# Side-chain changes in a minibinder against a Bacteroidota cupin

The binder covered a surface of strands, a histidine-rich loop and a largely polar helix on its target, a cupin type-2 domain-containing protein from Bacteroidota. All structures and binding outcomes described here were computed, not measured.

Target sequence: MPFVDFNSKKKVKIWEGITGALAHSDQMTFGHFHIDSGTVLPEHKHFHEQWSHVIEGELLFNIAGEELLLTAGMTAYIPSNVPHSAKALSACKVIDCFTPVRQDFAELERDNE

Starting binder, 93 residues: DDVDDLDDASILARGRELLEELIRDNQGPPLQMSRRRARLLLAAAITRDRTLPLEAGFTLFVGDDGNFYAKIEPDADLEAVWEALVRERRRRQ

Folding the sequences together gives this model.
């Protein structure tokens, strides 16, 4: 299906305070996430390259030691295996894109079917 | 495929592939793991427990929310974690 309505998809919890709907192509995973105010995603890394686009809210990102508060319309680019962390200073809505596919997320979707 | 439908050699092969993916792809705080993936690792270790604390930096556990999680230390090494899993399996055979 070339058209996806993320609003109609089941939500999956990927971290304490982070839930969202997921869609996968052959090469990419897209996530539409809601992040609760005060949520901390501690420093981590993954081989997936990631784009995180803030739709709403205040999301404090740290990428490779560089810190910036992101708000609506701002985007973070996280190269493969680069350490990063985030803290939601408000409730946030973000669209994340990963390449290659986040198979761990796909597996979590199967749990909720 | 369901773990219940796999023979032992397939469980071991897929279990090793899964550990390789987990160690290579994600390092940091505990990440939620699907029930299917958790059952595969538990079956590979021949355990009825719902946890699998392996030496060399890999721990499968159940959080307070009832979900499975994997904690992978930054220095985790696939061969060392796999050898730890094989030791657990051997102990239970």
């Amino acid at each position: 299906m070339p058209f996806v309505d993320f609003n109609s998809k089941k939500k999956v919890k990927i971290w304490e305070g982070i839930t969202g709907a997921l869609a996968h192509s052959d090469q990419m995973t897209f996530g539409h996430f809601h992040i609760d105010s005060g949520t901390v995603l501690p420093e981590h890394k993954h081989f997936h390259e990631q784009w995180s686009h803030v739709i709403e809210g205040e999301l404090l990102f740290n990428i490779a030691g560089e810190e910036l508060l992101l708000t609506a319309g701002m985007t973070a680019y996280i190269p493969s295996n680069v350490p990063h962390s985030a803290k939601a200073l408000s409730a946030c809505k973000v669209i994340d894109c990963f390449t290659p596919v986040r198979q761990d997320f796909a597996e979590l979707e199967r749990d909720n079917e | 495929d369901d773990v219940d439908d796999l023979d032992d050699a397939s469980i071991l092969a897929r279990g090793r592939e899964l550990l390789e993916e987990l160690i290579r792809d994600n390092q940091g705080p505990p990440l939620q793991m699907s029930r299917r993936r958790a059952r595969l690792l538990l079956a590979a270790a021949i355990t009825r427990d719902r946890t699998l604390p392996l030496e060399a930096g890999f721990t499968l556990f159940v959080g307070d929310d009832g979900n499975f999680y994997a904690k992978i230390e930054p220095d985790a090494d696939l061969e060392a974690v796999w050898e730890a899993l094989v030791r657990e399996r051997r102990r239970r055979q």

The end of the binder's first helix met target Phe47 and His48. The loop that followed ran past target Lys45 and Trp15, and the second helix began beside target Glu107 and Asp111. All mutations were in the binder. Each mutant was built on and compared with the baseline, the best design up to that point, and its mutations were discarded unless stated otherwise.

## The target's acidic helix

R36N replaced an arginine that formed a salt bridge with target Glu107 while lying near the like charge of target Arg110. The mutant was predicted to bind much more weakly. It could not be placed reliably on the target, and the salt bridge had probably been worth more than any repulsion cost.

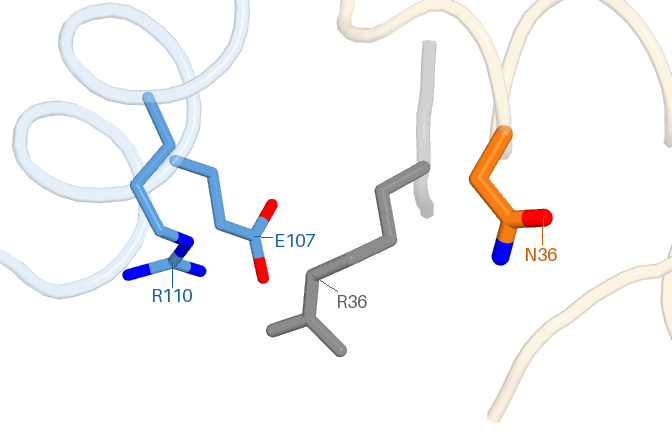
R36N beside target Glu107 and Arg110, with the old side chain gray, the new one orange and target residues blue. These views use one predicted model apiece and draw its polar contacts as dashes; a bond that most other predictions lack is treated as absent in the text.

Q32W/S34R enlarged two loop residues: Gln32, which rested on target Leu108, and Ser34, which hydrogen-bonded to target Glu107. Predicted affinity was far lower. No dependable complex emerged; crowding or loss of the serine's bond could have been responsible.

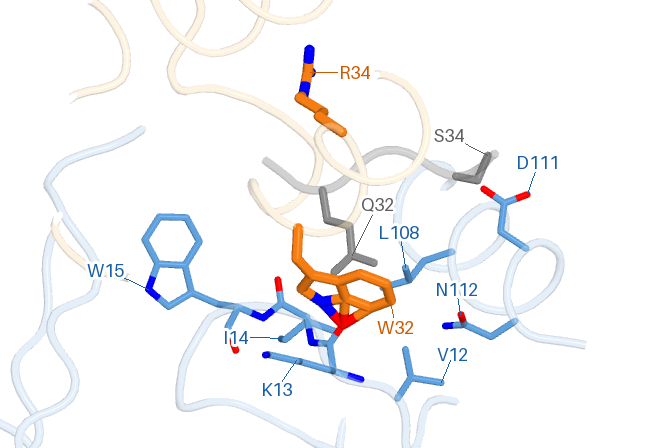
Q32W/S34R among target residues including Trp15, Leu108 and Asp111.

## The first helix and the adjoining loop

E21I/D25E changed Glu21, which grazed target Gln103 and Asp104, and Asp25, which contacted target Phe47 and His48 and shared a backbone hydrogen bond with the former. This mutant was predicted to bind better and became the baseline. Ile21 made no persistent contact. The longer Glu25 lay against target His48 and Asp104 and bonded to the Asp104 backbone, while binder Arg24 took over the backbone bond to target Phe47. The added reach plausibly outweighed bringing two acids together.

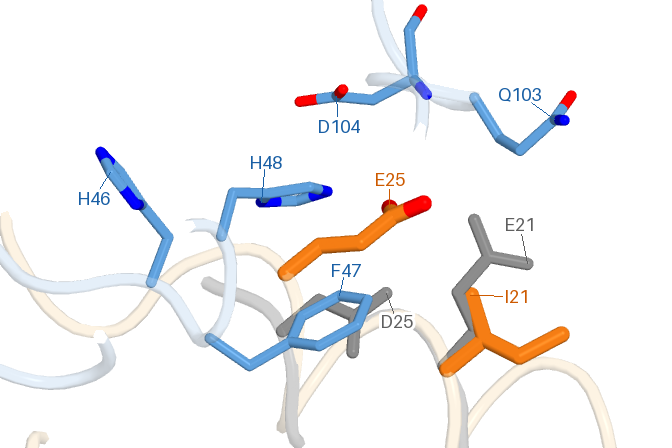
E21I/D25E near target Phe47, His48, Gln103 and Asp104.

E25A/G28E/P30Q/R35L truncated that glutamate and replaced Arg35, which hydrogen-bonded to target Asp111. Gly28 had only brushed target Glu43 and His44, and Pro30 target Trp15. The design was predicted to bind far worse. Its placement was uncertain, so lost polar contacts could not be distinguished from an altered loop shape.

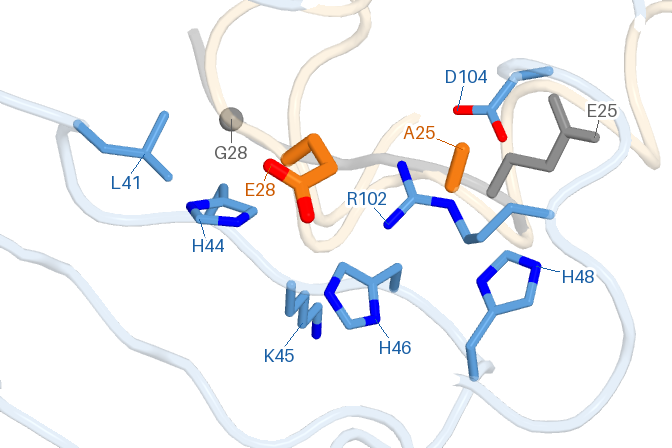
E25A and G28E laid onto the earlier design's pose, near target His44, His48 and Asp104.

P29Y exchanged a loop proline nestled against target Trp15, Pro42 and His44. Predicted affinity was higher, and the mutation was carried forward. Tyrosine touched the same residues, so its larger ring may simply have covered this ring-rich patch more fully.

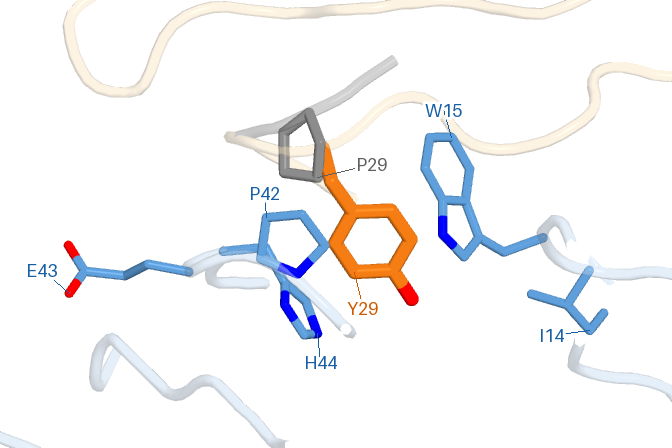
P29Y against target Trp15, Pro42 and His44.

R24K/E25Q/Y29P/Y69F restored that proline and made conservative changes at Arg24 (on target Phe47), Glu25 (on target His48 and Asp104) and the strand residue Tyr69 (skimming target Lys13). The mutant was predicted to bind much worse. No reliable arrangement was found. Undoing the tyrosine likely contributed, although the other mutations were not tested separately.

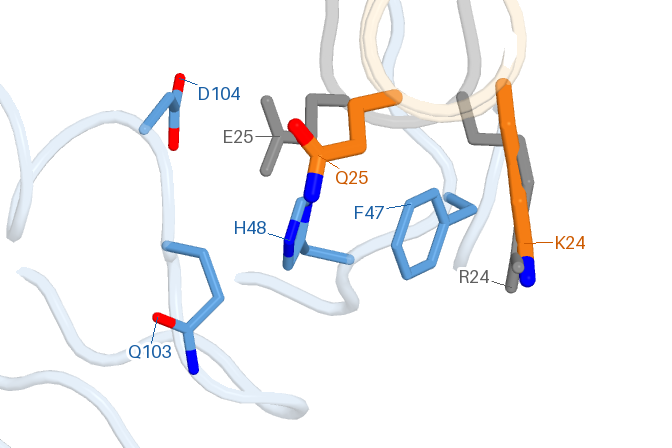
R24K and E25Q beside target Phe47, His48 and Asp104.

## The loop across target Lys45 and Trp15

Q27S/Y29R/M33L/R37M altered Gln27, which paired backbones with target Lys45, and Tyr29 on the target's Trp15 patch. It also changed Met33, at the fringe of target Leu108 and Asp111, and Arg37, which leaned on target Glu107. Predicted affinity fell steeply. Without a trustworthy complex, the cause stayed open, though moving positive charge from an acidic neighbor to a largely nonpolar patch seemed unfavorable.

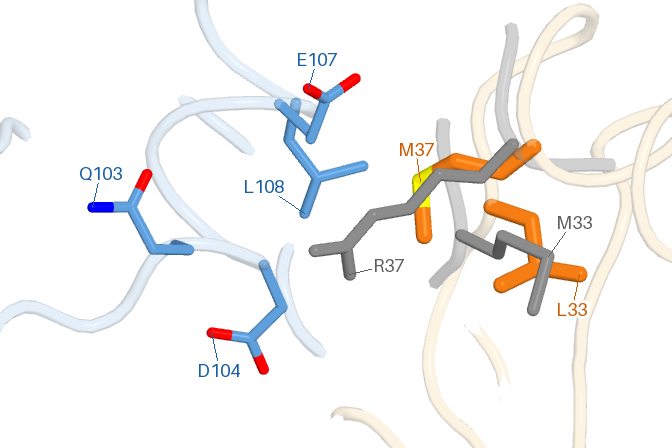
M33L and R37M laid onto the earlier design's pose, near target Asp104, Glu107 and Leu108.

P30M/D65Q replaced a proline in light contact with target Trp15 and an aspartate, in a separate loop, that formed a salt bridge with target Lys13. The pair was predicted to bind much more weakly. The binding geometry was unresolved; a floppier loop and the missing charge were both possible causes.

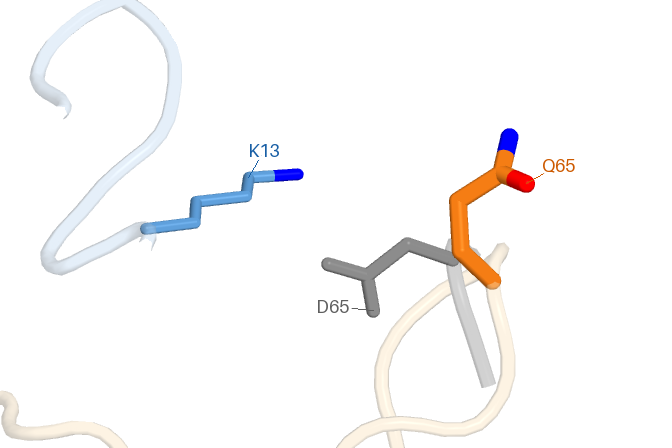
D65Q laid onto the earlier design's pose, beside target Lys13.

Q27I changed only the glutamine that lay along target Lys45 and bonded to its backbone. Predicted affinity was much lower. The binder had no well-defined position, suggesting that a branched, nonpolar side chain was a poor substitute for a flexible amide beside the lysine.

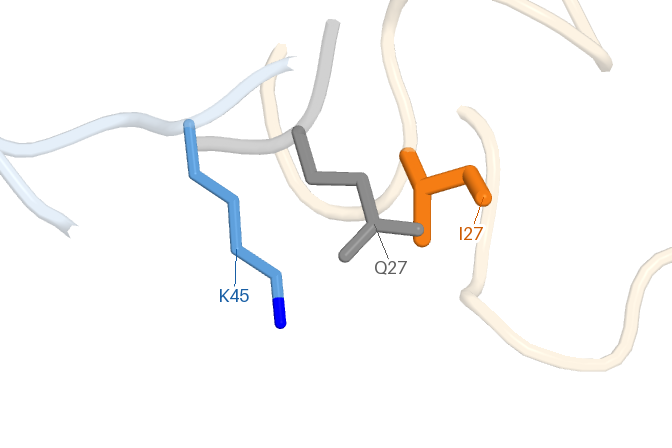
Q27I next to target Lys45.

## The two ends of the binding loop

S34G removed the side chain that hydrogen-bonded to target Glu107. The mutant was predicted to bind far more weakly. Glycine only skimmed target Glu107, Leu108 and Asp111, and binder Arg35 lost its bond to the Asp111 backbone, although Tyr29 reached target Leu41. The serine probably both anchored and steadied the entry to the second helix.

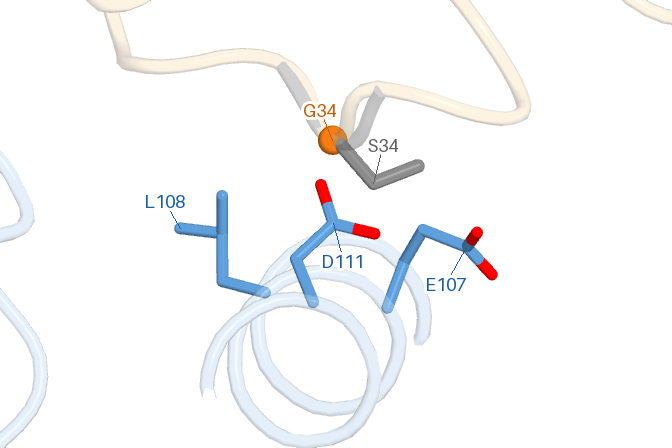
S34G near target Glu107, Leu108 and Asp111.

E25D shortened the glutamate that touched target His48 and Asp104. This reversion was predicted to bind worse. Aspartate kept only the His48 contact, and gains elsewhere, including a backbone bond between binder Gln32 and target Ile14, did not compensate. Because the charge was unchanged, reach appeared to be glutamate's advantage.

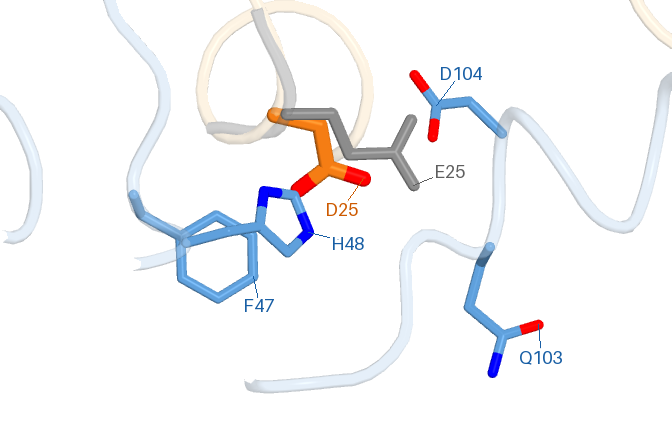
E25D with target Phe47, His48 and Asp104.

## The binding loop and its neighbors

I21E/R24A/Y29I/Q32R changed the non-contacting Ile21, Arg24 on target Phe47, Tyr29 on the target's Trp15 patch, and Gln32, which touched target Leu108 and bonded to the backbone of target Lys13. The mutant was predicted to bind more tightly and became the baseline. Ala24 and Arg32 preserved their predecessors' contacts, and Glu21 made no lasting ones. Ile29 added target Leu41 to the patch it covered, and binder Arg37 gained target Asp104. Broader hydrophobic packing was a plausible reason, but no single mutation could be credited.

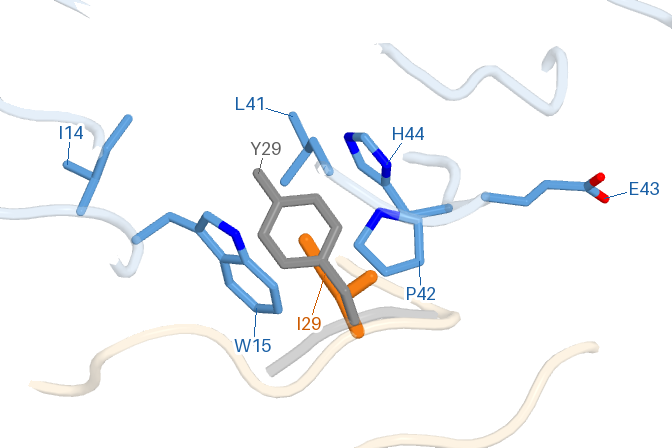
Y29I among target Trp15, Leu41, Pro42 and His44.

Q27M/D75P replaced the glutamine on target Lys45 and an aspartate without stable target contacts. Predicted affinity dropped sharply. Methionine retained both the packing and the backbone bond, and Pro75 stayed out of contact. Elsewhere, binder Arg32 gained a salt bridge to target Asp111, while binder Asp65 approached the like-charged target Glu16. These mixed changes did not explain the loss, which could have come from the missing amide or the new proline.

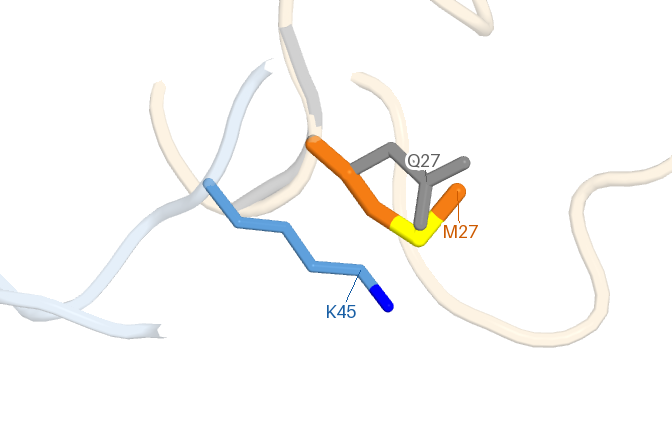
Q27M alongside target Lys45.

Y69R replaced a tyrosine on the binder's third strand that made marginal contact with target Lys13. The resulting design was predicted to bind better, and the mutation was kept. Arg69 only grazed target Trp15, but binder Leu31 now settled against that ring, while binder Asp65 lost its salt bridge to target Lys13. The benefit may have been indirect, through closer packing around the tryptophan.

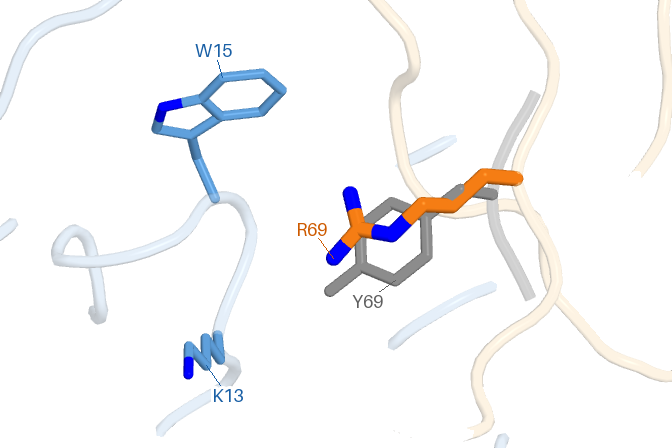
Y69R near target Lys13 and Trp15.

## The helix ends at target Phe47 and Glu107

E25D/S34G shortened both Glu25, on target His48 and Asp104, and Ser34, bonded to target Glu107. The combination was predicted to bind much worse. Asp25 turned to target Phe47 and bonded to its backbone, binder Ala24 lost its hold there, and Ile29 left target Leu41. Gly34 made only glancing contacts. Both ends of the loop seemed to have been disturbed, despite some new packing elsewhere.

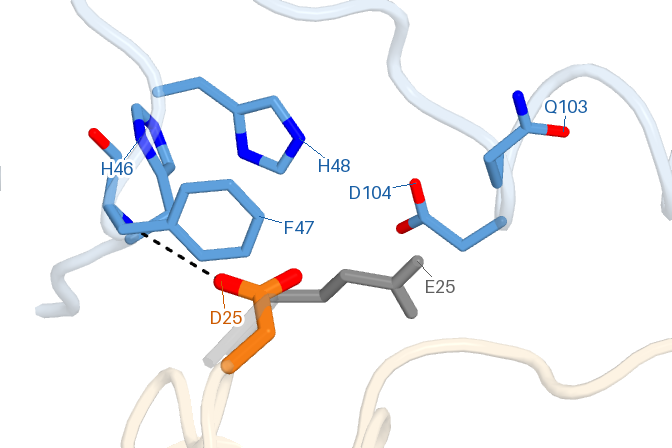
E25D among target His46, Phe47, His48 and Asp104.

A24L/E25T/P30I/R36N altered Ala24 on target Phe47, Glu25 on target His48 and Asp104, Pro30 on target Trp15, and the Arg36 salt bridge to target Glu107. Predicted affinity was far lower. No credible complex was obtained. R36N had been damaging alone and was a likely contributor here.

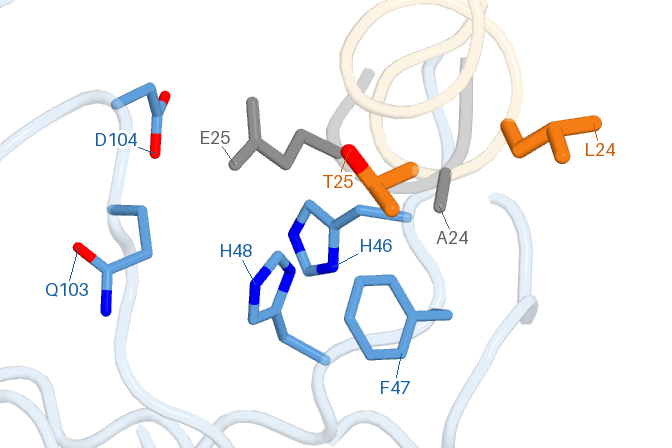
A24L and E25T near target Phe47, His48 and Asp104.

E25K/S34A/R35E/R36I reversed the charges of Glu25, beside target Asp104, and Arg35, by now salt-bridged to target Asp111. It also removed the Ser34 and Arg36 groups that bonded to target Glu107. This mutant was predicted to bind much more weakly. It lacked a reliable placement, probably in part because the second helix no longer complemented the acidic surface.

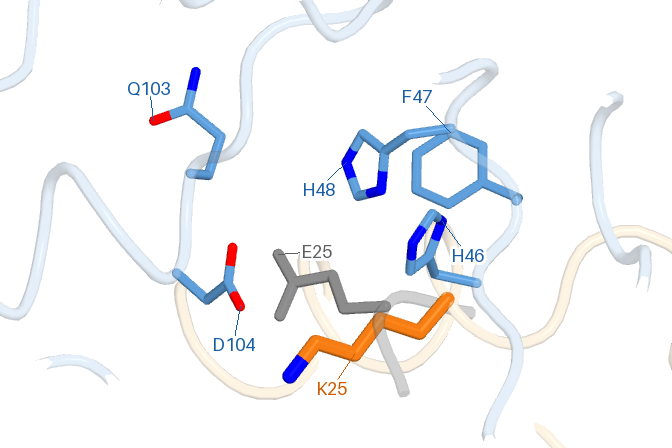
E25K laid onto the earlier design's pose, near target Phe47, His48 and Asp104.

S34G, tried alone on the newer baseline, again removed the hydroxyl bonded to target Glu107. Predicted affinity was lower, though by a smaller margin than before. Glycine merely brushed target Leu108 and Asp111, and binder Arg36 lost its salt bridge to Glu107, consistent with the serine helping to position its neighbors.

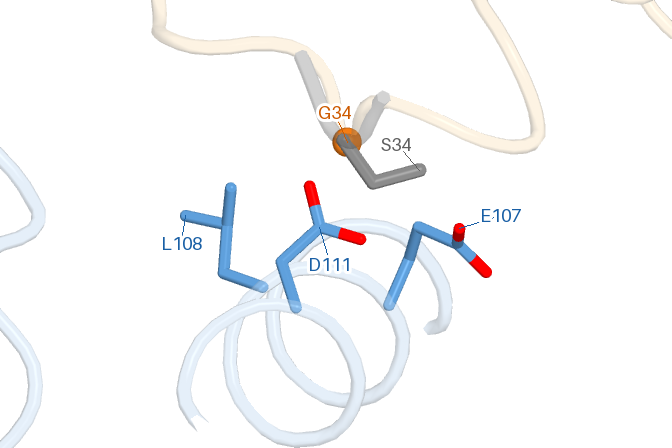
S34G beside target Glu107, Leu108 and Asp111.

A24L/E25M/R32K/R35M changed Ala24 and Glu25, which together covered target Phe47, His48 and Asp104. It also replaced Arg32, spanning target Lys13 and Leu108, and Arg35, paired with target Asp111. The design was predicted to bind far worse. Its position on the target was indeterminate; trading the charged side chains at 25 and 35 for methionine was one possible cause.

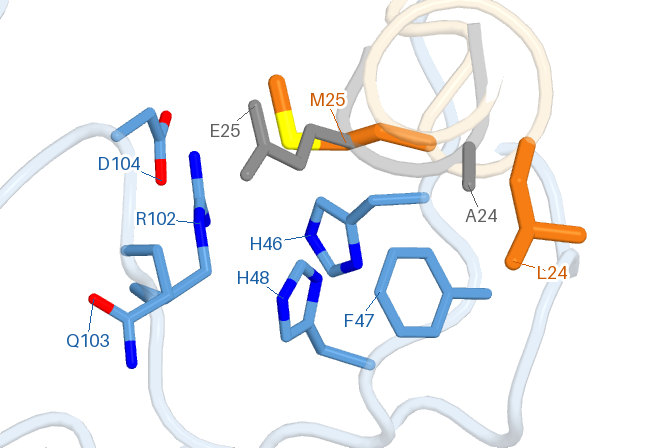
A24L and E25M near target Phe47, His48, Arg102 and Asp104.

## The whole interface

The best design was the baseline established by Y69R. It differed from the start by R24A/D25E/P29I/Q32R/Y69R, position 21 having returned to glutamate. It was predicted to bind much more tightly than the starting binder, and its interface was modelled with confidence.

Final binder: DDVDDLDDASILARGRELLEELIAENQGIPLRMSRRRARLLLAAAITRDRTLPLEAGFTLFVGDDGNFRAKIEPDADLEAVWEALVRERRRRQ

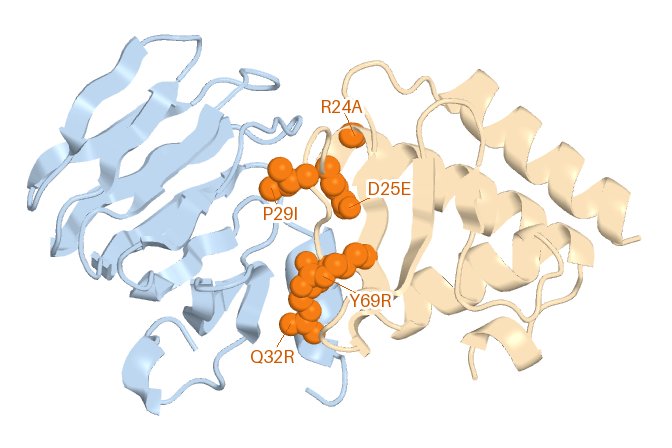
The final complex, with the target pale blue, the binder pale orange and side chains that differ from the start as orange spheres.

The predictions favored a binder with a hydrophobic center and polar anchors on either side. At the center, binder position 29 suited a sizeable hydrophobic side chain, tyrosine or isoleucine, on target Trp15, Pro42 and His44. Binder Pro30 and Leu31 added cover for the tryptophan, and arginine was preferred to tyrosine at nearby position 69.

On one side, the favored design used backbone hydrogen bonds from position 24 to target Phe47, for which alanine sufficed, and from Gln27 to target Lys45. Glutamate at 25 supplied the length to span target His48 and Asp104. On the other side, Ser34 and Arg36 engaged target Glu107, Arg35 paired with target Asp111, and Arg32 and Arg37 lay along the target's helix.

The clearest changes to avoid, each predicted to weaken binding by itself, were aspartate at 25, isoleucine at 27, glycine at 34 and asparagine at 36. The predictions also favored keeping binder Pro30 and Arg35, with less certainty, since those were only replaced alongside other residues.